Student: The target is the mitochondrial single-stranded DNA-binding protein of Nematostella vectensis: MGCLLIPLMETLGYCCYLARESNLGVVTKEDRLEDVSRKSFETGLNSVQLIGYTGADPQSFGTDSHSGTRLSLATTSYYRTKDDKLHSKTSWHNISIFKPSLQEKVNLHVRRGSRLFVQGSLDYTSYVDQDGQKKYSTSIIPNDIIILNSRPSPEEEEDF

The starting nanobody, numbered sequentially along its chain, is: QVQLVESGGGLVQPGGSLRLSCAASGIDIRYDPVGWYRQAPGKQRELVARSAFGASPVYADSVKGRFTISRDNDKSTVYLQMNSLKPEDTAVYYCNIDGVDPDTFEPKESWGQGTQVTVSS

A model of the two together, with the target as the first chain:
Amino acid sequence: MGCLLIPLMETLGYCCYLARESNLGVVTKEDRLEDVSRKSFETGLNSVQLIGYTGADPQSFGTDSHSGTRLSLATTSYYRTKDDKLHSKTSWHNISIFKPSLQEKVNLHVRRGSRLFVQGSLDYTSYVDQDGQKKYSTSIIPNDIIILNSRPSPEEEEDF
Amino acid sequence: QVQLVESGGGLVQPGGSLRLSCAASGIDIRYDPVGWYRQAPGKQRELVARSAFGASPVYADSVKGRFTISRDNDKSTVYLQMNSLKPEDTAVYYCNIDGVDPDTFEPKESWGQGTQVTVSS
């Protein structure tokens, strides 16, 4: 039954459970699976998912030939040190949007304080500033952005 | 340059109450994470209370149930209501606002100079 999925024949967690069977069809199938697996991971995996709040209104940037829209998204975490003291850290994530349809969606519907789900990839850039110093920048390039609230009025019940 | 100005500190007897204010003139704090920290003599600064937009406030265990953080966005002011004060609450209290520069999107953390709270027994 679909033992094209042999003991590890699942649509996802494919086994490369290629326990050495003496016979050879397993080897053949194993070779095909390895080929697909190798091909699938040659570019690597770069995936980020964030849920947070915007810290400013969207801002356009770039040139006519390479324009984009920028957001800053906050996530906050809390942790305790060994002395049981509470600490808080807010991280501001730079989001650089280049897909035209996402730019339009964001510019029309996203404002400071919007709650977003962002799915995309990390992008690392270096440059030399006016003083000759090398600087580094990290940004997230979204594939999708989902607006999780319509920014209801403060009088309304708000669950996110 | 934005400055934060704390006020409302002072000398109070145990069991008393104080309300600290933090005026954030010149900035809109509606959506920024805000917080109160304190530092007793010879100790490191510690978080007392923090409020992030869209989330319930978080408090240090030592102040839960006694302290309440709030804000008035129209006045750009953050408050800390302190009830049932104890000598252990004696410290310099600092307000903190985390935001981003709207032009560069760089994180912009602001701190006040602090206000002294003394609870004498």

Tutor: All structures and effects on binding here are computed, not measured.

Student: Is Asp98Lys/Phe105Leu predicted to improve on the starting design?

Tutor: No, it is a step backward. In the binder's CDR3, Phe105 rests against target Ala56, Gln59, Arg70, Leu71 and Ser72, while Asp98 grazes target Thr90 and Trp92. The candidate shrinks the first side chain and reverses the charge of the second. It has no reliable pose, so neither can be singled out, and the start remains the working design.

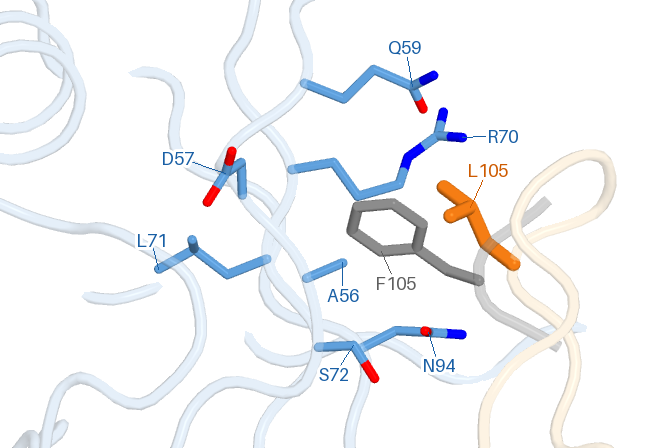
Phe105Leu is overlaid on the earlier pose near target Gln59, Arg70 and Leu71, with the old side chain gray, the new one orange and target residues blue. Throughout, dashed lines are the polar contacts of just the one model drawn; only those that persist from model to model count as bonds in the text.

Student: Will Ile29Arg/Asp32Glu let the binder engage the target more strongly?

Tutor: No, less strongly, by prediction. In CDR1, Asp32 forms a salt bridge with target Arg112, which binder Ile29 only brushes. A new arginine might repel Arg112, and the longer glutamate might misalign the bridge, but the candidate's placement is too uncertain to tell.

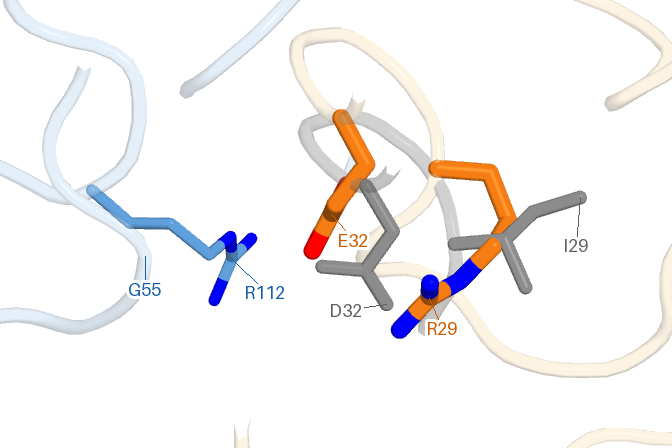
Ile29Arg/Asp32Glu is shown with target Gly55 and Arg112.

Student: Claim: Ala55Phe/Phe105Trp makes a better binder than the working design. Agree or disagree?

Tutor: Disagree; it is predicted to bind far worse. Ala55 in CDR2 has no lasting target contact, whereas binder Phe105 already fits against the patch around target Leu71. Both substitutions add bulk, so crowding is plausible, though no dependable pose shows it.

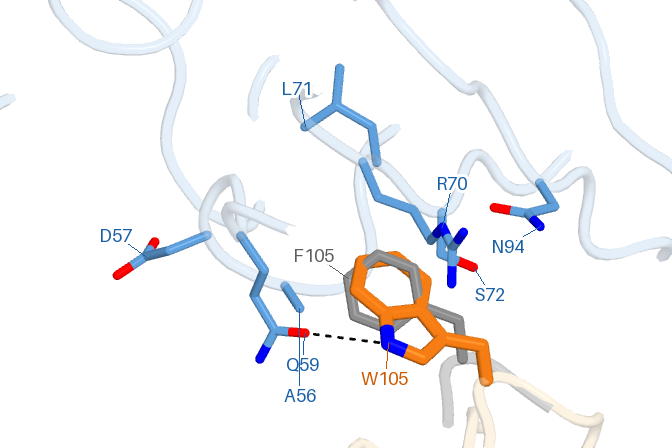
Phe105Trp is shown with target Ala56, Gln59, Arg70, Leu71 and Ser72.

Student: Is Asp28Glu/Phe53Thr/Gly54Ala expected to be an improvement?

Tutor: No, it is roughly equal, and is not kept. In CDR1, Glu28 retains the backbone hydrogen bond to target Arg112 but loses the salt bridge. In CDR2, Thr53 still meets target Tyr53 but gives up Gly113, while binder Ala54 sits against that tyrosine more fully than glycine does.

The pose also shifts. Binder Tyr37 replaces Arg50 in hydrogen bonding to target Ser88, Arg50 reaches target Thr76, and binder Leu47 pairs its backbone with that of target Leu86. Gains and losses seem to cancel.

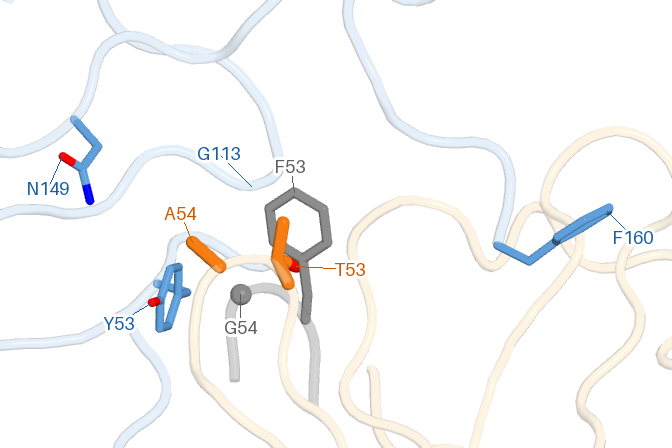
Phe53Thr/Gly54Ala is shown with target Tyr53 and Gly113.

Student: Will Arg50Ser/Asp98Met give a stronger hold on the target?

Tutor: No, the predicted hold is far weaker. Arg50 in CDR2 lies against target Tyr78 and hydrogen bonds to Ser88 and Thr90. Serine has much less reach, and methionine removes the binder's carboxylate beside target Thr90 and Trp92. Changing both may leave that polar surface short of partners, but the new contacts are unresolved.

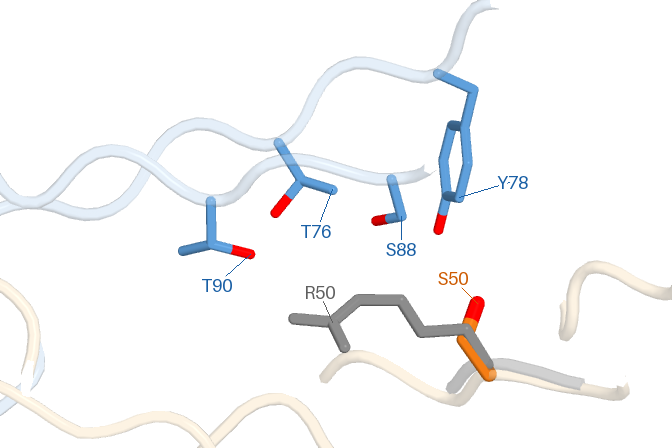
Arg50Ser is overlaid on the earlier pose near target Thr76, Tyr78, Ser88 and Thr90.

Student: Claim: Tyr59His/Pro102Phe binds better than the working design. Agree or disagree?

Tutor: Disagree; computed binding is far worse. Tyr59 in CDR2 only skims target Leu86, as Pro102 in CDR3 does target Ala56 and Gln59. Such light contacts do not explain so large a drop, and the candidate has no trustworthy pose to inspect.

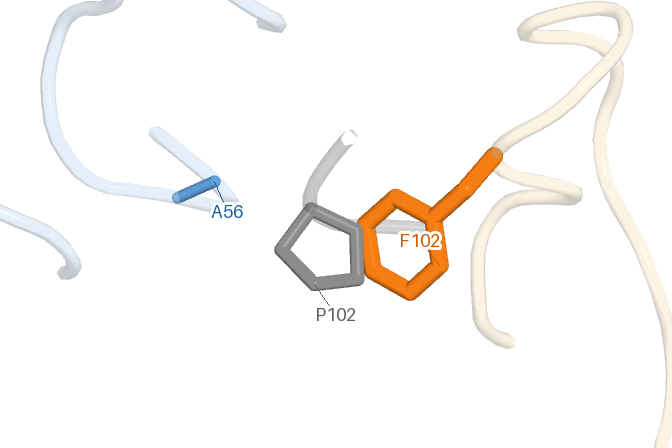
Pro102Phe is overlaid on the earlier pose beside target Ala56.

Student: Is Gly99Thr/Val100Pro predicted to be an improvement?

Tutor: No, it is a large step backward. In CDR3, Val100 nestles against target Gly55, Ser72 and Trp92, and Gly99 grazes that tryptophan. Threonine allows fewer backbone shapes than glycine, and proline restricts the backbone and removes its amide hydrogen. The loop may lose its fit, although no reliable complex confirms this.

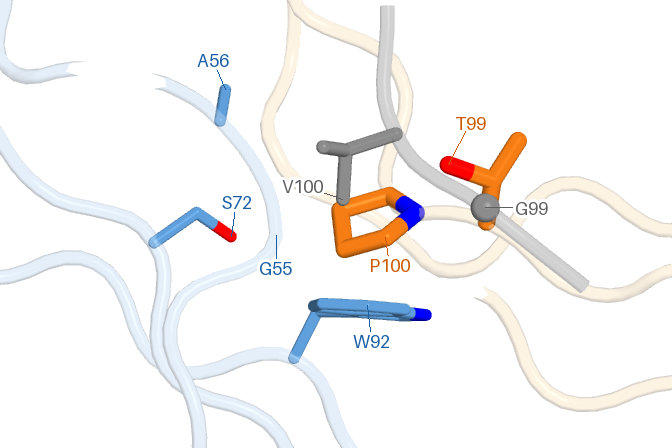
Gly99Thr/Val100Pro is overlaid on the earlier pose near target Gly55, Ser72 and Trp92.

Student: Will Gly99Pro/Phe105Leu/Pro107Asn let the binder engage more strongly?

Tutor: No, far less strongly in the prediction, with no settled pose. Binder Pro107 ordinarily leans on target Trp92, which binder Gly99 also touches lightly. The candidate stiffens position 99, makes 107 polar and removes the ring beside target Leu71. Disturbed CDR3 packing around the tryptophan is one possible cause, but the effects cannot be separated.

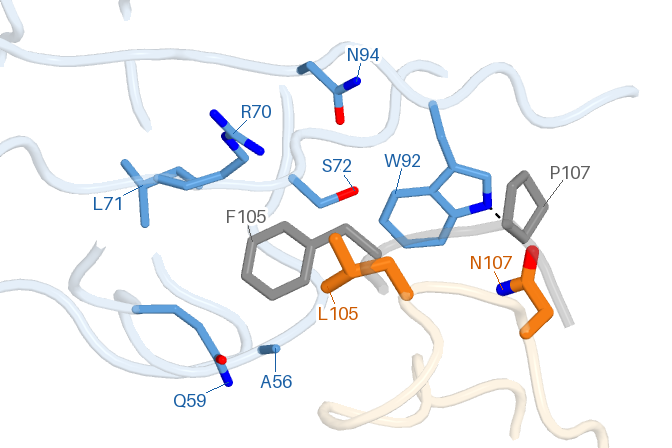
Phe105Leu/Pro107Asn is shown with target Gln59, Arg70, Leu71 and Trp92.

Student: Claim: Tyr31Thr/Asp98Thr is a better binder. Agree or disagree?

Tutor: Disagree; it is expected to bind worse. Tyr31 in CDR1 covers target Arg112 and Gly113, a surface threonine may be too small to span. Binder position 98 also loses its charge near target Trp92. Either could matter, and the candidate cannot be placed with confidence.

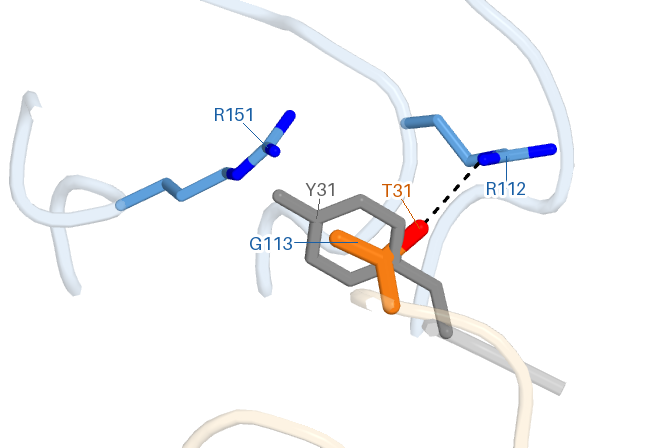
Tyr31Thr is shown with target Arg112, Gly113 and Arg151.

Student: Is Gly54Asn/Pro102Leu predicted to improve on the working design?

Tutor: Yes, it is an improvement, and becomes the working design. Faint contacts turn into packing: binder Asn54 lies against target Tyr53, and binder Leu102 against target Ala56 and Arg112. Leucine's longer hydrophobic side chain plausibly suits the alanine methyl and the arginine's carbon stem, though the credit cannot be divided.

Framework Leu47 also gains target His87. Meanwhile, binder Asp28 loses its backbone hydrogen bond to target Arg112, and binder Val100 leaves target Ser72.

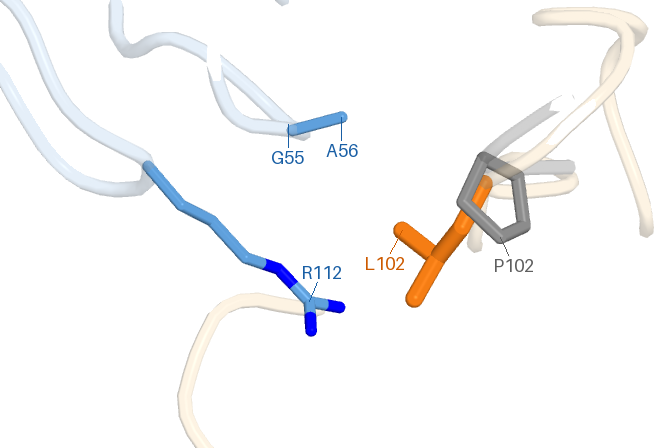
Pro102Leu is shown with target Gly55, Ala56 and Arg112.

Student: Will Ala55Lys/Leu102Thr/Asp103Thr strengthen engagement?

Tutor: No, modelled engagement is far weaker. It replaces binder Leu102, which meets target Ala56 and Arg112, and binder Asp103, which has a backbone hydrogen bond to target Arg70. Adjacent beta-branched threonines could cost packing and reshape CDR3, while lysine adds charge at a position with no stable contact. Without a credible pose, these remain guesses.

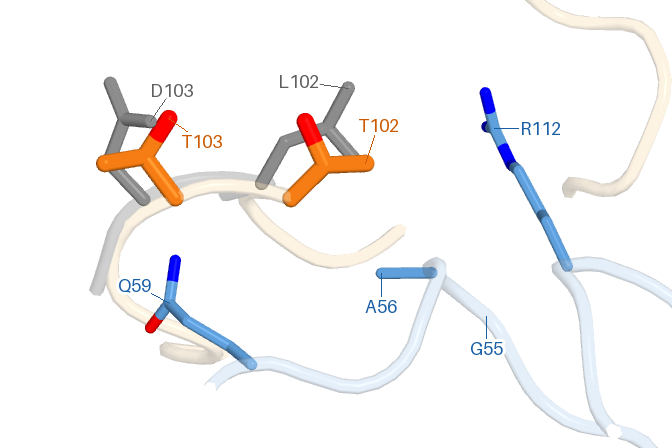
Leu102Thr/Asp103Thr is shown with target Ala56, Gln59 and Arg112.

Student: Claim: Arg50Ser/Phe105Leu binds better than the working design. Agree or disagree?

Tutor: Agree, it is predicted to bind better, and both substitutions carry forward. Binder Ser50 gives up arginine's hydrogen bonds to target Ser88 and Thr90, but hydrogen bonds to target Tyr78 while staying against it. Binder Leu105 keeps target Gln59, Arg70 and Leu71 and releases Ala56 and Ser72. Binder Ala52 now meets target Thr76, and the bond from binder Asp103 to target Arg70 disappears.

Both substitutions appear in earlier losing candidates, always alongside changes at binder position 98 or 99. Their companions may explain those losses, or the newer background with Asn54 and Leu102 may suit them better.

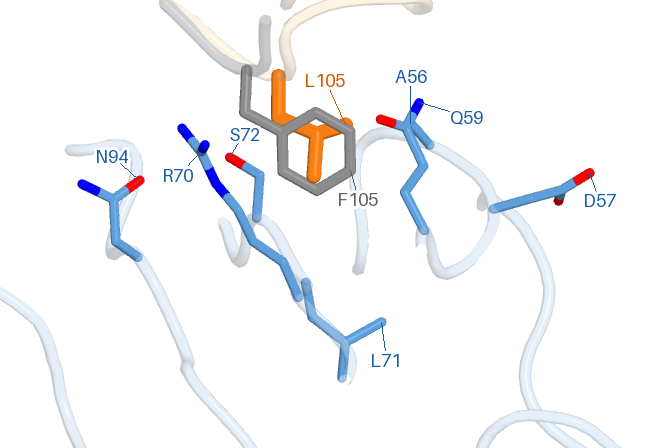
Phe105Leu is shown with target Ala56, Gln59, Arg70, Leu71 and Ser72.

Student: Is Asn54Gly/Asp103Asn expected to be an improvement?

Tutor: No, it is about level, so the working design stands. Binder Gly54 loses asparagine's packing and hydrogen bond with target Tyr53, while binder Asp28 gains a salt bridge to target Arg112. Position 103 only brushes target Gln59 either way. This suggests that Asn54 is dispensable, or that the bridge compensates.

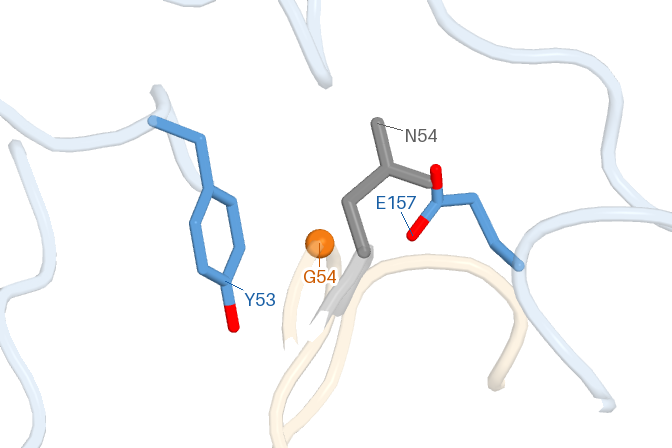
Asn54Gly is shown with target Tyr53 and Glu157.

Student: Will Asn54Gly/Ala55Leu/Asp98Glu let the binder engage more strongly?

Tutor: No, less strongly, as computed. Binder Gly54 again forfeits the hydrogen bond to target Tyr53, and binder Leu55 finds no steady partner. In the working design, Asp98 hydrogen bonds to target Trp92; the longer glutamate instead bonds to and rests against target Thr90. Since Gly54 seems tolerated in the previous candidate, losing the tryptophan bond is a reasonable suspect.

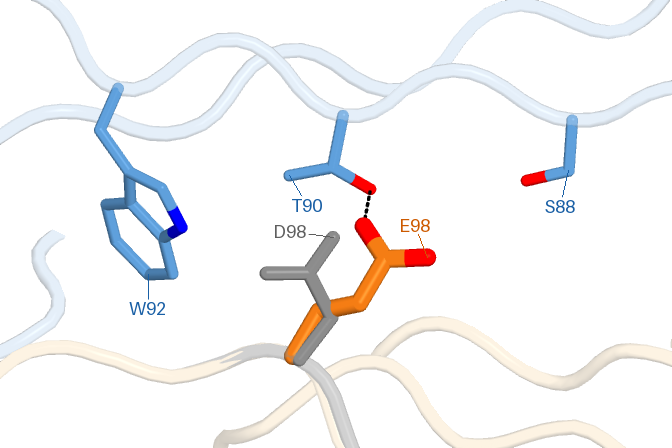
Asp98Glu is shown with target Ser88, Thr90 and Trp92.

Student: Claim: Pro33Asn/Asn54Gly/Ala55Leu is a better binder. Agree or disagree?

Tutor: Agree, predicted binding is better, and all three are kept. In CDR1, Pro33 lies against target Thr90 and Trp92, whereas Asn33 hydrogen bonds to target Thr76 and Thr90. An amide can partner hydroxyls as proline's ring cannot. Binder Leu55 now reaches target Thr76, while binder Gly54 only grazes target Tyr53.

The previous candidate shares Gly54 and Leu55, so the difference comes from gaining Asn33, retaining Asp98, or both.

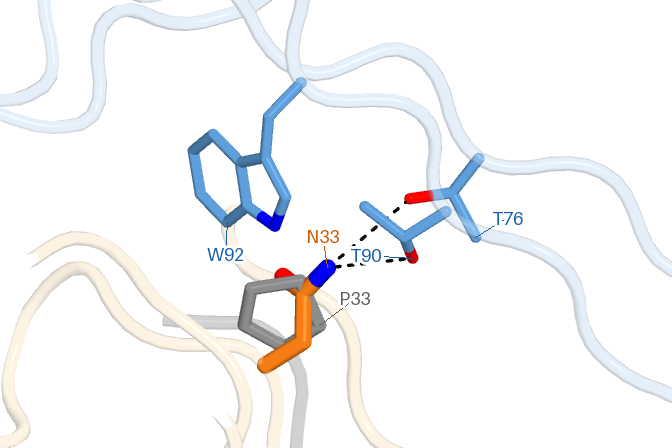
Pro33Asn is shown with target Thr76, Thr90 and Trp92.

Student: Which design comes out best overall?

Tutor: That one, which carries Pro33Asn/Arg50Ser/Ala55Leu/Pro102Leu/Phe105Leu, with position 54 back to glycine. It has a confidently modelled interface and is predicted to bind far better than the start. Its sequence is: QVQLVESGGGLVQPGGSLRLSCAASGIDIRYDNVGWYRQAPGKQRELVASSAFGLSPVYADSVKGRFTISRDNDKSTVYLQMNSLKPEDTAVYYCNIDGVDLDTLEPKESWGQGTQVTVSS

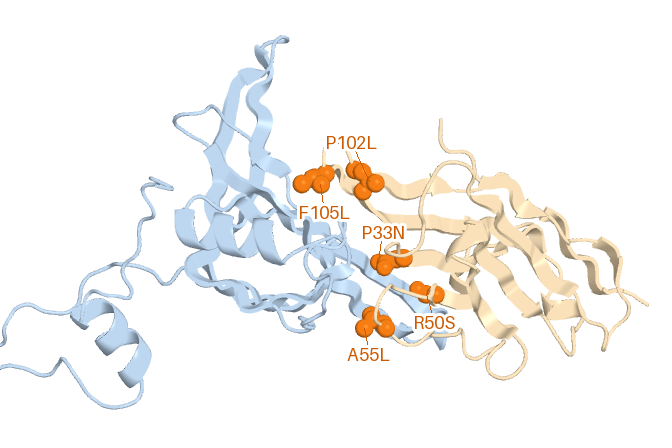
The whole final complex shows the target in pale blue, the binder in pale orange and side chains that differ from the start as orange spheres.

Student: What does this target want from a binder?

Tutor: Around target Arg112, the predictions favor an acid and good packing, from binder Asp32, Tyr31 and Leu102, with binder Phe53 covering target Tyr53 and Gly113. At target Thr76, Tyr78, Thr90 and Trp92, they favor short hydrogen-bonding side chains, the binder's Asn33, Ser50 and Asp98, flanked by its nonpolar Ala52, Leu55, Val58, Val100 and Pro107. A leucine at binder position 105 suffices beside target Leu71. In the framework, Leu47 meets target Leu86 and Asp61 pairs with target Arg80.

They disfavor candidates that replace binder Asp98, constrain the backbone at 99 and 100, put phenylalanine or threonine at 102, enlarge 105, or alter Tyr31 or Asp32. Each warning comes from combined substitutions, so none isolates a single residue.